Designing an antibody against a Nocardia carrier domain

How does an antibody grip a surface where acidic side chains lie beside exposed hydrophobic ones? Carboxylates give up water reluctantly unless offered a charge or a hydrogen bond in return, while leucines and isoleucines call for close, nonpolar company. This is the problem posed by our target, a carrier domain-containing protein from Nocardia. All structures here are modelled, and the effects on binding are computed from them rather than measured.

The target sequence is: MRDFELDDLSRLYRACEGADVDLTDKTLDEPFAELGLDSLATIELAERIQREWHVRIPMLLPNETVEILRTPRLALQYVNKLLAAAHEQQ

The starting antibody Fv is: VH: EVQLVESGGGLVKPGGSLRLSCAASGFTFKNYNMHWVRQTPEKRLEWVATIRARRGRTYFPDSVKGRFTISRDNAKNSLYLQMNSLRAEDTAVYYCARDHNDGSYIIFTYMLVWGQGTTVTVSS VL: DIVMTQTPLSLSVTPGQPASISCKSSQRLDVSDRITLLNWYLQKPGQSPQLLIYYASKRASGVPDRFSGSGSGTDFTLKISRVEAEDVGVYYCMQTLRNRYTFGGGTKVEIK

Backbone model:
Amino acid sequence: MRDFELDDLSRLYRACEGADVDLTDKTLDEPFAELGLDSLATIELAERIQREWHVRIPMLLPNETVEILRTPRLALQYVNKLLAAAHEQQ
Amino acid sequence: EVQLVESGGGLVKPGGSLRLSCAASGFTFKNYNMHWVRQTPEKRLEWVATIRARRGRTYFPDSVKGRFTISRDNAKNSLYLQMNSLRAEDTAVYYCARDHNDGSYIIFTYMLVWGQGTTVTVSS
Amino acid sequence: DIVMTQTPLSLSVTPGQPASISCKSSQRLDVSDRITLLNWYLQKPGQSPQLLIYYASKRASGVPDRFSGSGSGTDFTLKISRVEAEDVGVYYCMQTLRNRYTFGGGTKVEIK
Repeated sequence: MRDFELDDLSRLYRACEGADVDLTDKTLDEPFAELGLDSLATIELAERIQREWHVRIPMLLPNETVEILRTPRLALQYVNKLLAAAHEQQ
Repeated sequence: EVQLVESGGGLVKPGGSLRLSCAASGFTFKNYNMHWVRQTPEKRLEWVATIRARRGRTYFPDSVKGRFTISRDNAKNSLYLQMNSLRAEDTAVYYCARDHNDGSYIIFTYMLVWGQGTTVTVSS
Repeated sequence: DIVMTQTPLSLSVTPGQPASISCKSSQRLDVSDRITLLNWYLQKPGQSPQLLIYYASKRASGVPDRFSGSGSGTDFTLKISRVEAEDVGVYYCMQTLRNRYTFGGGTKVEIK
């Protein structure tokens, strides 16, 4: 099982409405909201990740920013954490 | 105390231009997404512009896109709306509004702090 | 654009009686079981709009508990359990699902 990498995230991000920036090491800490994603597009990104990588992303807690998808770095870290947990169950 | 004070409203002829200002105080202006919302004489509220804090992305509805521009000067704690090619339907009270969160974490928006408004009348 | 439809256009309410305002959206506003991107604002006479409710049901700071929001999907309700004189004004719903924010047409609440 390979890690979820920036190129994988970039491809899925590019499919979302409003995505108009190249994801690079320089944008890792930029919130997706600053990278052109509105609330609906952020949900679309999460759904694309879940579908392609077979992970479940708990989306939101009341009154909180979506921590999991706040920035590309956080998304990479969280998805890889889920992938690692799934491997251990096997 | 958090305050937003709009200025620059007035009477202008159709086809004219006007620049609105919003002076911000009581918070770290550069960290907040900012909006312009207008209220028509019929009391309808219409969102007209957004500028995001961190990278300065802008959004507009189709009704004003290409005619209005939004800008900010973080050194002066000021927000601006440049309105060109004005039409009678642009007649409204214009409010500036601050978003809920600082610009680092905003995925969801609501307009928590509103100014008192400045009136723009477009009439021949 | 997401169309927001409010009913009724106006209410006349006897002080101390309840009031209920409906807002319907042209598409679903829920992003999860816990988050619905619908706000309610009140504009009192001579004042700017003020936030009452966010996430469809959460009261903003300083908003009395006689105000409550409910609903999901496309149908939302703002309730005032006991209308007071200070509650008069125009109430607006607003969606934030898309970065092209849209408001409902407003509901005027008066005391009779």

HC and LC mark the antibody's heavy and light chains, each numbered sequentially rather than by an antibody convention. At the outset, the arginines of HC CDR2 face target Asp20, Glu30 and Glu34. HC CDR3 lies against target Ser39, Thr42 and Arg70, while LC CDR3 meets target Glu17, Asp38 and Leu40. Each design is made from the best so far, the incumbent, and compared with it.

What follows for binding if we change HC arginine 54 to isoleucine and HC isoleucine 106 to phenylalanine? Very little; predicted binding is about the same, and the incumbent stays. HC Ile54 gives up the salt bridge to target Glu30 but still rests against Pro31 and Glu34. HC Phe106 grazes target Pro62, Asn63 and Val66, where isoleucine grazed Ala33. The salt bridge looks dispensable, although paired edits could mask each other.

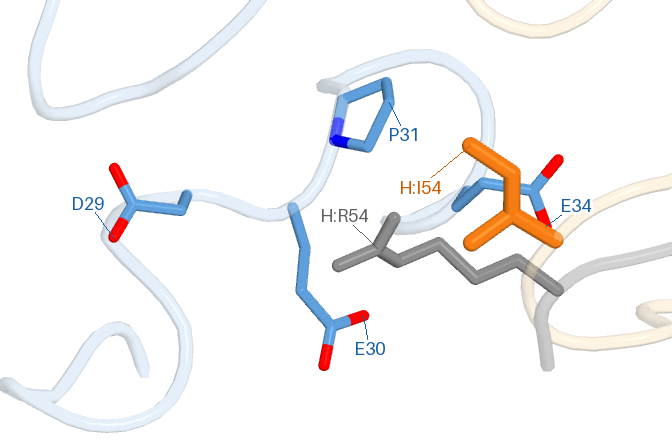
HC arginine 54 to isoleucine is shown near target Glu30, Pro31 and Glu34, with the old side chain gray, the new one orange and target residues blue. Only one of the repeated predictions is pictured each time, with dashes for its possible hydrogen bonds; only those that persist from model to model count as bonds in the text.

Judge the design with HC arginine 55 to tyrosine: does binding drop? No, it is predicted to hold steady, and the edit is not kept. The ring lies against target Glu30 and Glu34 as the arginine did, though a backbone hydrogen bond to Glu34 disappears. Even among acids, this position does not seem to need a positive charge.

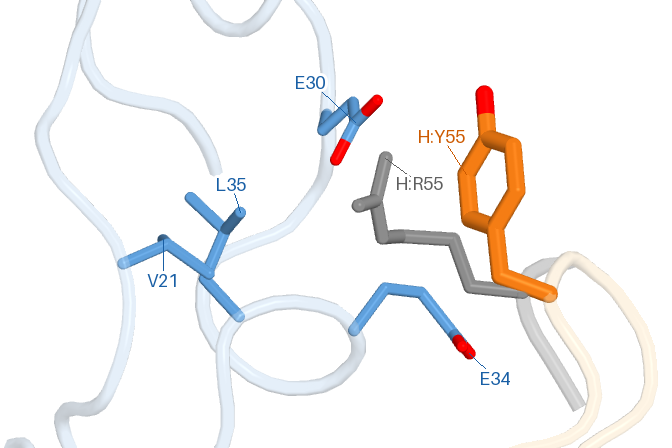
HC arginine 55 to tyrosine is shown with target Val21, Glu30, Glu34 and Leu35.

Is it true, as a colleague might suppose, that changing HC arginine 54 to methionine weakens binding? No, computed binding is comparable, so the incumbent remains. Methionine preserves the packing with target Pro31 and Glu34 and loses the salt bridge to Glu30. With no second edit to confuse matters, we can more safely infer that this ion pair adds little.

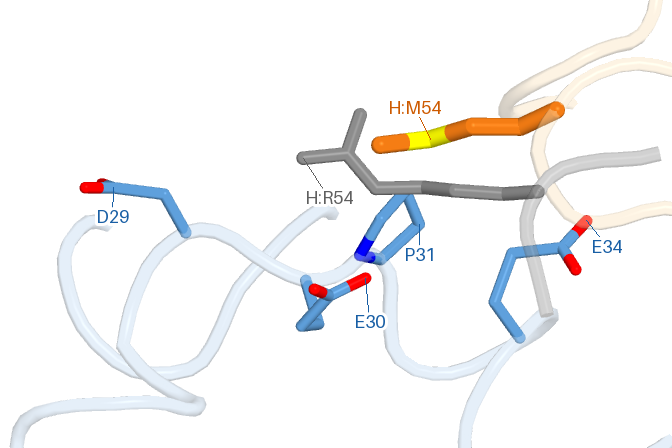
HC arginine 54 to methionine is shown with target Asp29, Glu30, Pro31 and Glu34.

True or false: would changing LC tyrosine 55 to asparagine favor binding? False; modelled binding is essentially unaffected, and we keep tyrosine. Its ring, in LC CDR2, leans on target Pro62, whereas the shorter asparagine finds no lasting partner. That contact appears to be peripheral.

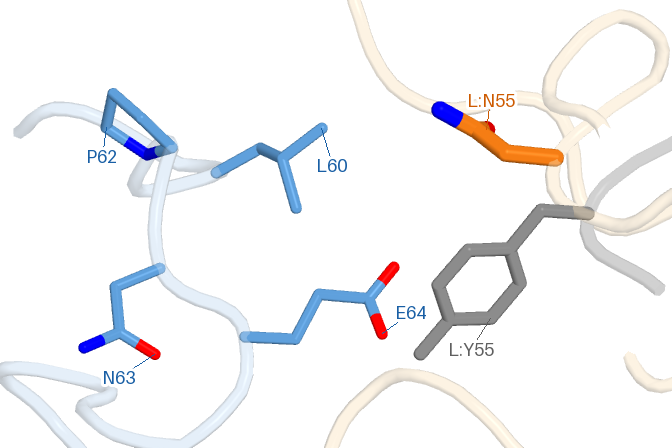
LC tyrosine 55 to asparagine is shown with target Leu60, Pro62, Asn63 and Glu64.

What consequence does changing LC arginine 34 to glycine have? None of note for predicted binding, and the incumbent stands. This LC CDR1 arginine touches target Leu61, and glycine, having no side chain, lets go. The arginine had no salt bridge with the target, and its contact with the leucine seems to have been worth little.

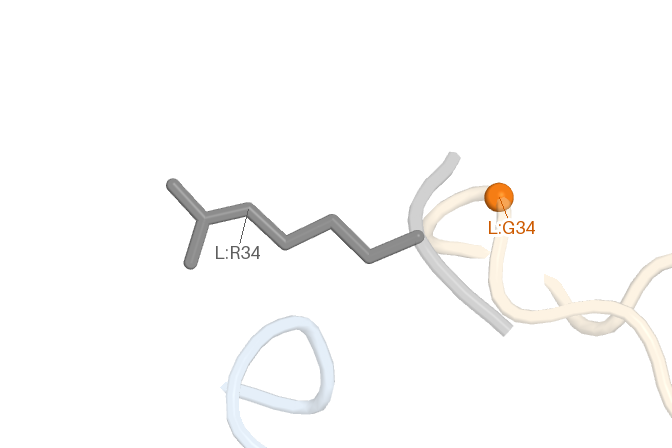
LC arginine 34 to glycine is shown with the old binder laid onto the new pose and no target residue near enough to draw.

Now judge HC tyrosine 105 to tryptophan together with LC serine 32 to glycine: does binding fall? No, the prediction stays about level, and neither edit is adopted. HC Tyr105 lay against target Arg70, while the larger tryptophan meets Asn63 and Val66. LC Gly32 loses a faint touch on target Met59. One aromatic contact may simply substitute for another.

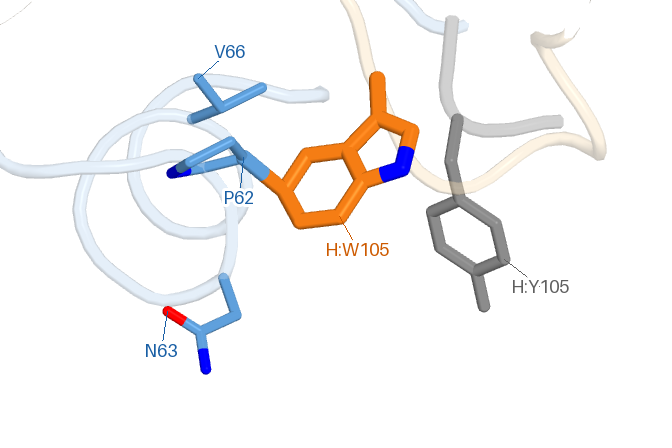
HC tyrosine 105 to tryptophan is shown near target Pro62, Asn63 and Val66, with the old binder laid onto the new pose.

Would a colleague be right to expect poorer binding from LC valine 31 to phenylalanine plus LC arginine 98 to tyrosine? Yes, predicted binding is far weaker, and both edits are discarded. In the incumbent, LC Val31 sits against target Ile43, and LC Arg98 forms salt bridges with target Glu17 and Asp38. The new design cannot be placed reliably on the target, so its contacts are unknown. Crowding by phenylalanine and loss of the charge are both plausible causes, and we cannot separate them.

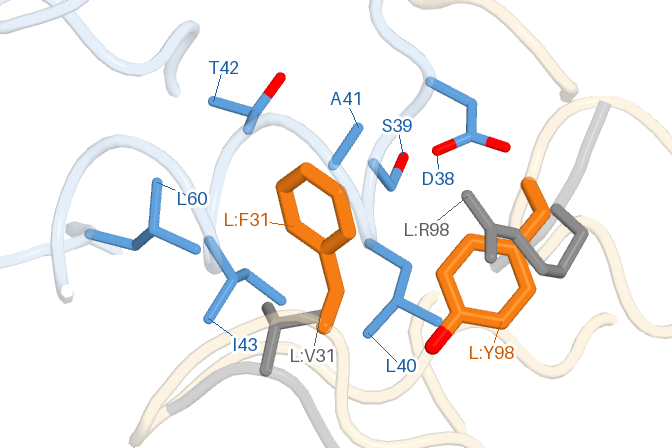
LC arginine 98 to tyrosine and LC valine 31 to phenylalanine are laid onto the earlier pose, near target Asp38, Leu40 and Ile43.

True or false: would HC arginine 54 to asparagine with LC leucine 97 to glutamine favor binding? False; the pair is computed to disfavor it heavily, and the incumbent stays. No trustworthy bound arrangement emerges. LC Leu97 had packed against target Leu40, with a hydrogen bond joining their backbones, and polar glutamine would suit that neighbor poorly. Since HC position 54 has tolerated other replacements, suspicion falls on the LC edit, though asparagine is untested alone.

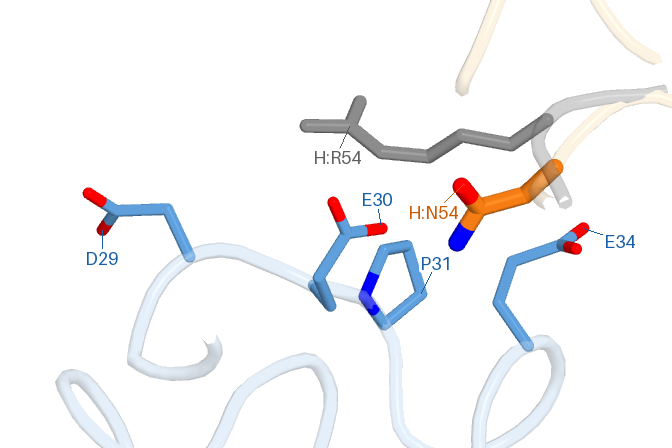
HC arginine 54 to asparagine is laid onto the earlier pose, near target Glu30, Pro31 and Glu34.

What happens when we change HC isoleucine 107 to proline and LC threonine 36 to serine? Predicted binding becomes stronger, and this design is the new incumbent, carrying both edits forward. The contacts do not explain why. HC Ile107 made a backbone hydrogen bond to target Ser39 and packed against Thr42, yet proline here only brushes Ser39. LC position 36 has no stable contact with the target before or after. Proline may stiffen HC CDR3 in a useful shape, but neither edit can claim the credit alone.

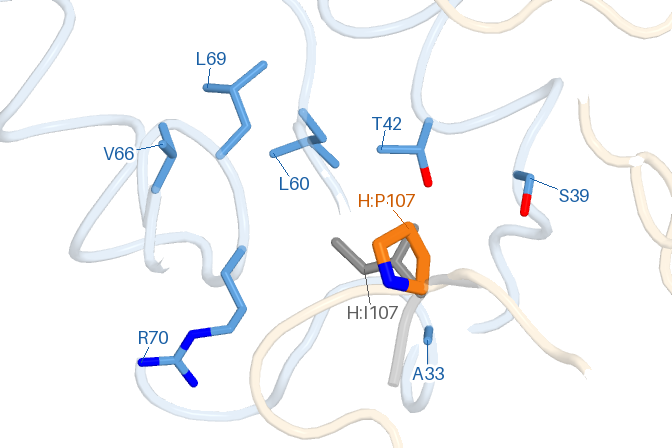
HC isoleucine 107 to proline is shown with target residues including Ser39, Thr42 and Val66.

Judge LC arginine 98 to lysine: does binding drop? Yes, it is predicted to drop, so arginine stays. Lysine still touches target Leu40 but loses the salt bridges to Glu17 and Asp38, and new packing of HC Pro107 and LC Leu97 against target Ser39 does not compensate. Positive charge alone seems insufficient. Arginine's longer reach and broad guanidinium group probably let it engage both acids.

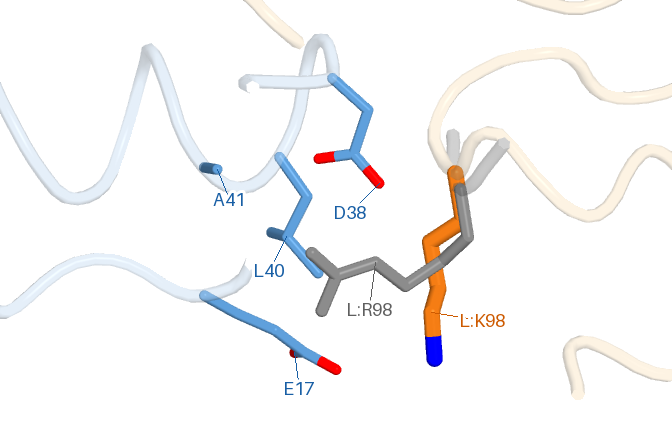
LC arginine 98 to lysine is shown with target Glu17, Asp38, Leu40 and Ala41.

Suppose a colleague says that HC arginine 57 to serine weakens binding: do you agree? The prediction does, and the edit is dropped. Arginine formed a salt bridge with target Asp20, hydrogen-bonded to the Glu34 backbone and lay against Gly36, whereas serine scarcely reaches Glu34. HC Arg55 and HC Tyr59 pick up hydrogen bonds to the target backbone, but HC Phe108 and LC Ile35 lose packing contacts. A long, charged side chain seems useful here.

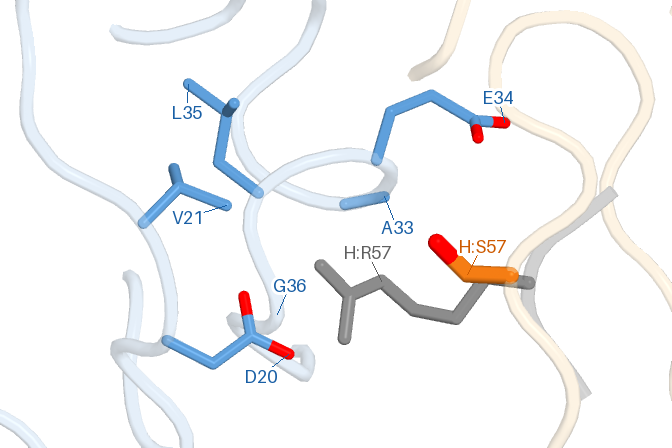
HC arginine 57 to serine is shown with target residues including Asp20, Glu34 and Gly36.

True or false: would HC arginine 52 to threonine favor binding? True; modelled binding improves, and this design becomes the incumbent. Arginine packed against target Ala33 and Glu34 and formed a salt bridge with the latter. Threonine offers Glu34 a hydrogen bond instead, and the backbones of HC Ala53 and HC Arg54 now bond to that residue too. HC Arg55 gains a bond to its backbone as HC Arg57 loses one, and LC Ile35 leaves target Pro62. The smaller side chain probably lets the loop close around the glutamate, where several hydrogen bonds can outweigh an ion pair.

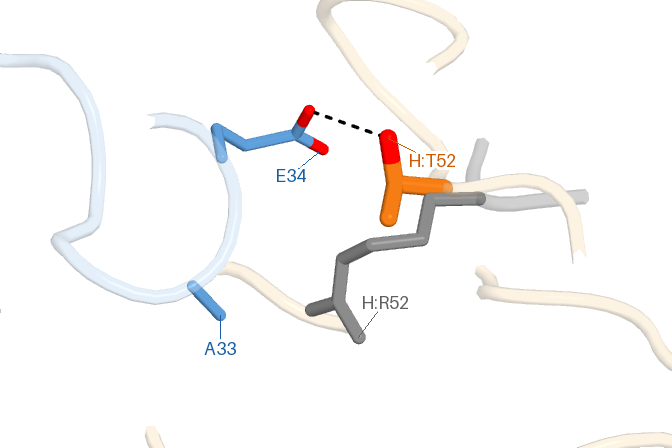
HC arginine 52 to threonine is shown with target Ala33 and Glu34.

What comes of changing LC alanine 60 to phenylalanine and LC leucine 97 to isoleucine? Computed binding becomes much weaker, and we keep neither. LC position 60 makes no lasting target contact in either form. LC Ile97 only skims target Leu40 and loses the backbone hydrogen bond to it. The binder shifts, bringing LC Val31 onto target Leu40 while LC Asn99 loses its bond to target Asp38 and LC Ile35 leaves target Leu61. Isoleucine branches nearer the backbone than leucine and may distort this close fit, although an indirect effect of the phenylalanine remains possible.

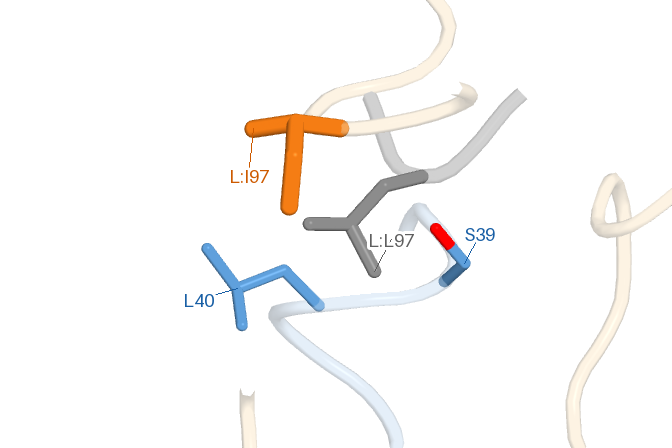
LC leucine 97 to isoleucine is shown with target Ser39 and Leu40.

Judge HC arginine 55 to serine combined with HC arginine 57 to phenylalanine: does binding fall? Yes, it is predicted to fall steeply, and the incumbent holds. HC Ser55 still hydrogen-bonds to target Glu34 but no longer packs against Glu30 or Leu35. HC Phe57 covers target Glu34, Leu35 and Gly36, yet cannot replace the salt bridge to Asp20. Elsewhere, contacts with target Ile43 and Leu61 are lost. The result fits the earlier cost of removing HC Arg57, though both edits may contribute.

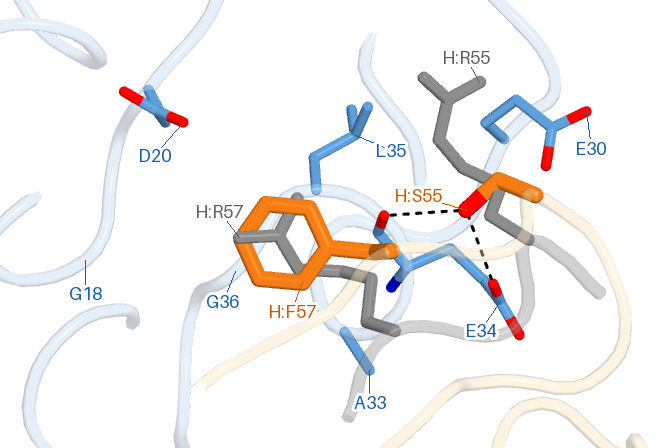
HC arginine 57 to phenylalanine and HC arginine 55 to serine are shown with target residues including Asp20, Glu30 and Glu34.

Is a colleague right to think that HC arginine 55 to phenylalanine with LC glutamine 27 to tryptophan gives poorer binding? Yes, modelled binding is far poorer, and both are set aside. HC Phe55 keeps the packing and its own backbone bond to target Glu34, but its ring cannot donate arginine's hydrogen bond to the Glu34 backbone. HC Arg57 takes up such a bond, while HC Arg54 parts from target Pro31. LC Trp27 loses glutamine's light touch on target Leu40. These modest changes do not readily explain so large a loss. Tyrosine was tolerated at HC position 55, but before HC Thr52 arrived, so either edit could be responsible.

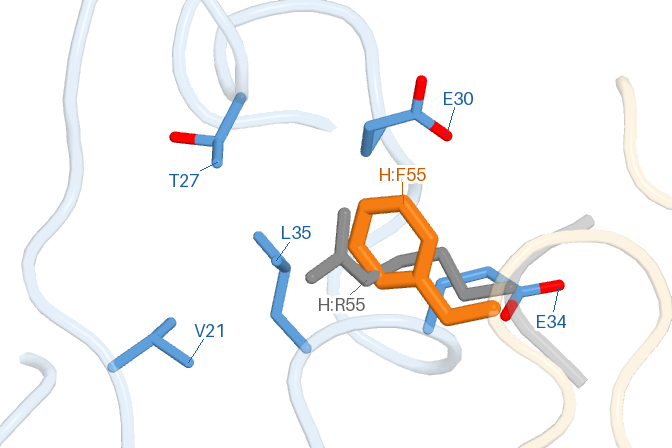
HC arginine 55 to phenylalanine is shown with target residues including Glu30, Glu34 and Leu35.

True or false: would HC threonine 52 to tyrosine favor binding? False; it is predicted to disfavor it, and threonine stays. Tyrosine packs against target Ala33 and Glu34, much as the original arginine did, but forfeits threonine's hydrogen bond. The bond to the target Glu34 backbone also passes from HC Arg55 back to HC Arg57. Both bulky residues thus fare worse than threonine, suggesting that this spot suits a small hydrogen-bonding side chain.

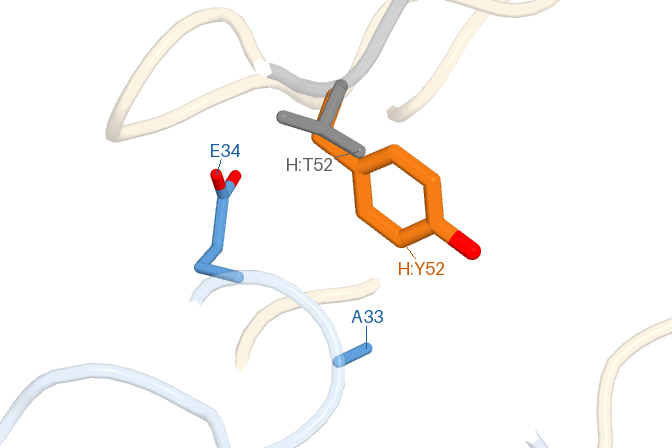
HC threonine 52 to tyrosine is shown with target Ala33 and Glu34.

The best design overall carries HC arginine 52 to threonine, HC isoleucine 107 to proline and LC threonine 36 to serine. Its sequence is: VH: EVQLVESGGGLVKPGGSLRLSCAASGFTFKNYNMHWVRQTPEKRLEWVATITARRGRTYFPDSVKGRFTISRDNAKNSLYLQMNSLRAEDTAVYYCARDHNDGSYIPFTYMLVWGQGTTVTVSS VL: DIVMTQTPLSLSVTPGQPASISCKSSQRLDVSDRISLLNWYLQKPGQSPQLLIYYASKRASGVPDRFSGSGSGTDFTLKISRVEAEDVGVYYCMQTLRNRYTFGGGTKVEIK

It is predicted to bind far better than the starting antibody, with moderate confidence in the modelled interface. In this complex HC Pro107 makes a backbone hydrogen bond to target Ser39 and rests against Thr42 and Val66, while HC Phe108 meets target Ser39, Ile43, Leu61 and Val66.

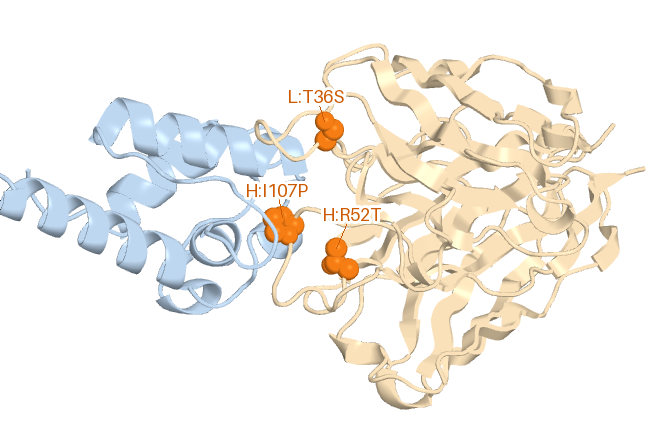
The whole final complex is shown with the target pale blue, the binder pale orange and the side chains that differ from the start as orange spheres.

So what does this target want from a binder? The predictions favor surrounding target Glu34 with hydrogen bonds from HC CDR2, helped by a small, polar threonine at HC position 52. They favor arginine at HC position 57, facing target Asp20, and at LC position 98, facing target Glu17 and Asp38. On the evidence of paired edits only, they also favor keeping LC Leu97 against target Leu40 and taking HC Pro107 together with LC Ser36.

HC positions 54 and 105 and LC positions 34 and 55 look permissive, at least in the starting antibody. The predictions discourage bulk at HC position 52, lysine at LC position 98 and loss of HC Arg57, and they suggest caution with polar or beta-branched residues at LC position 97 and with replacing HC Arg55 once HC Thr52 is present. On this acidic surface, they reward well-placed charges and a close backbone fit more than positive charge as such.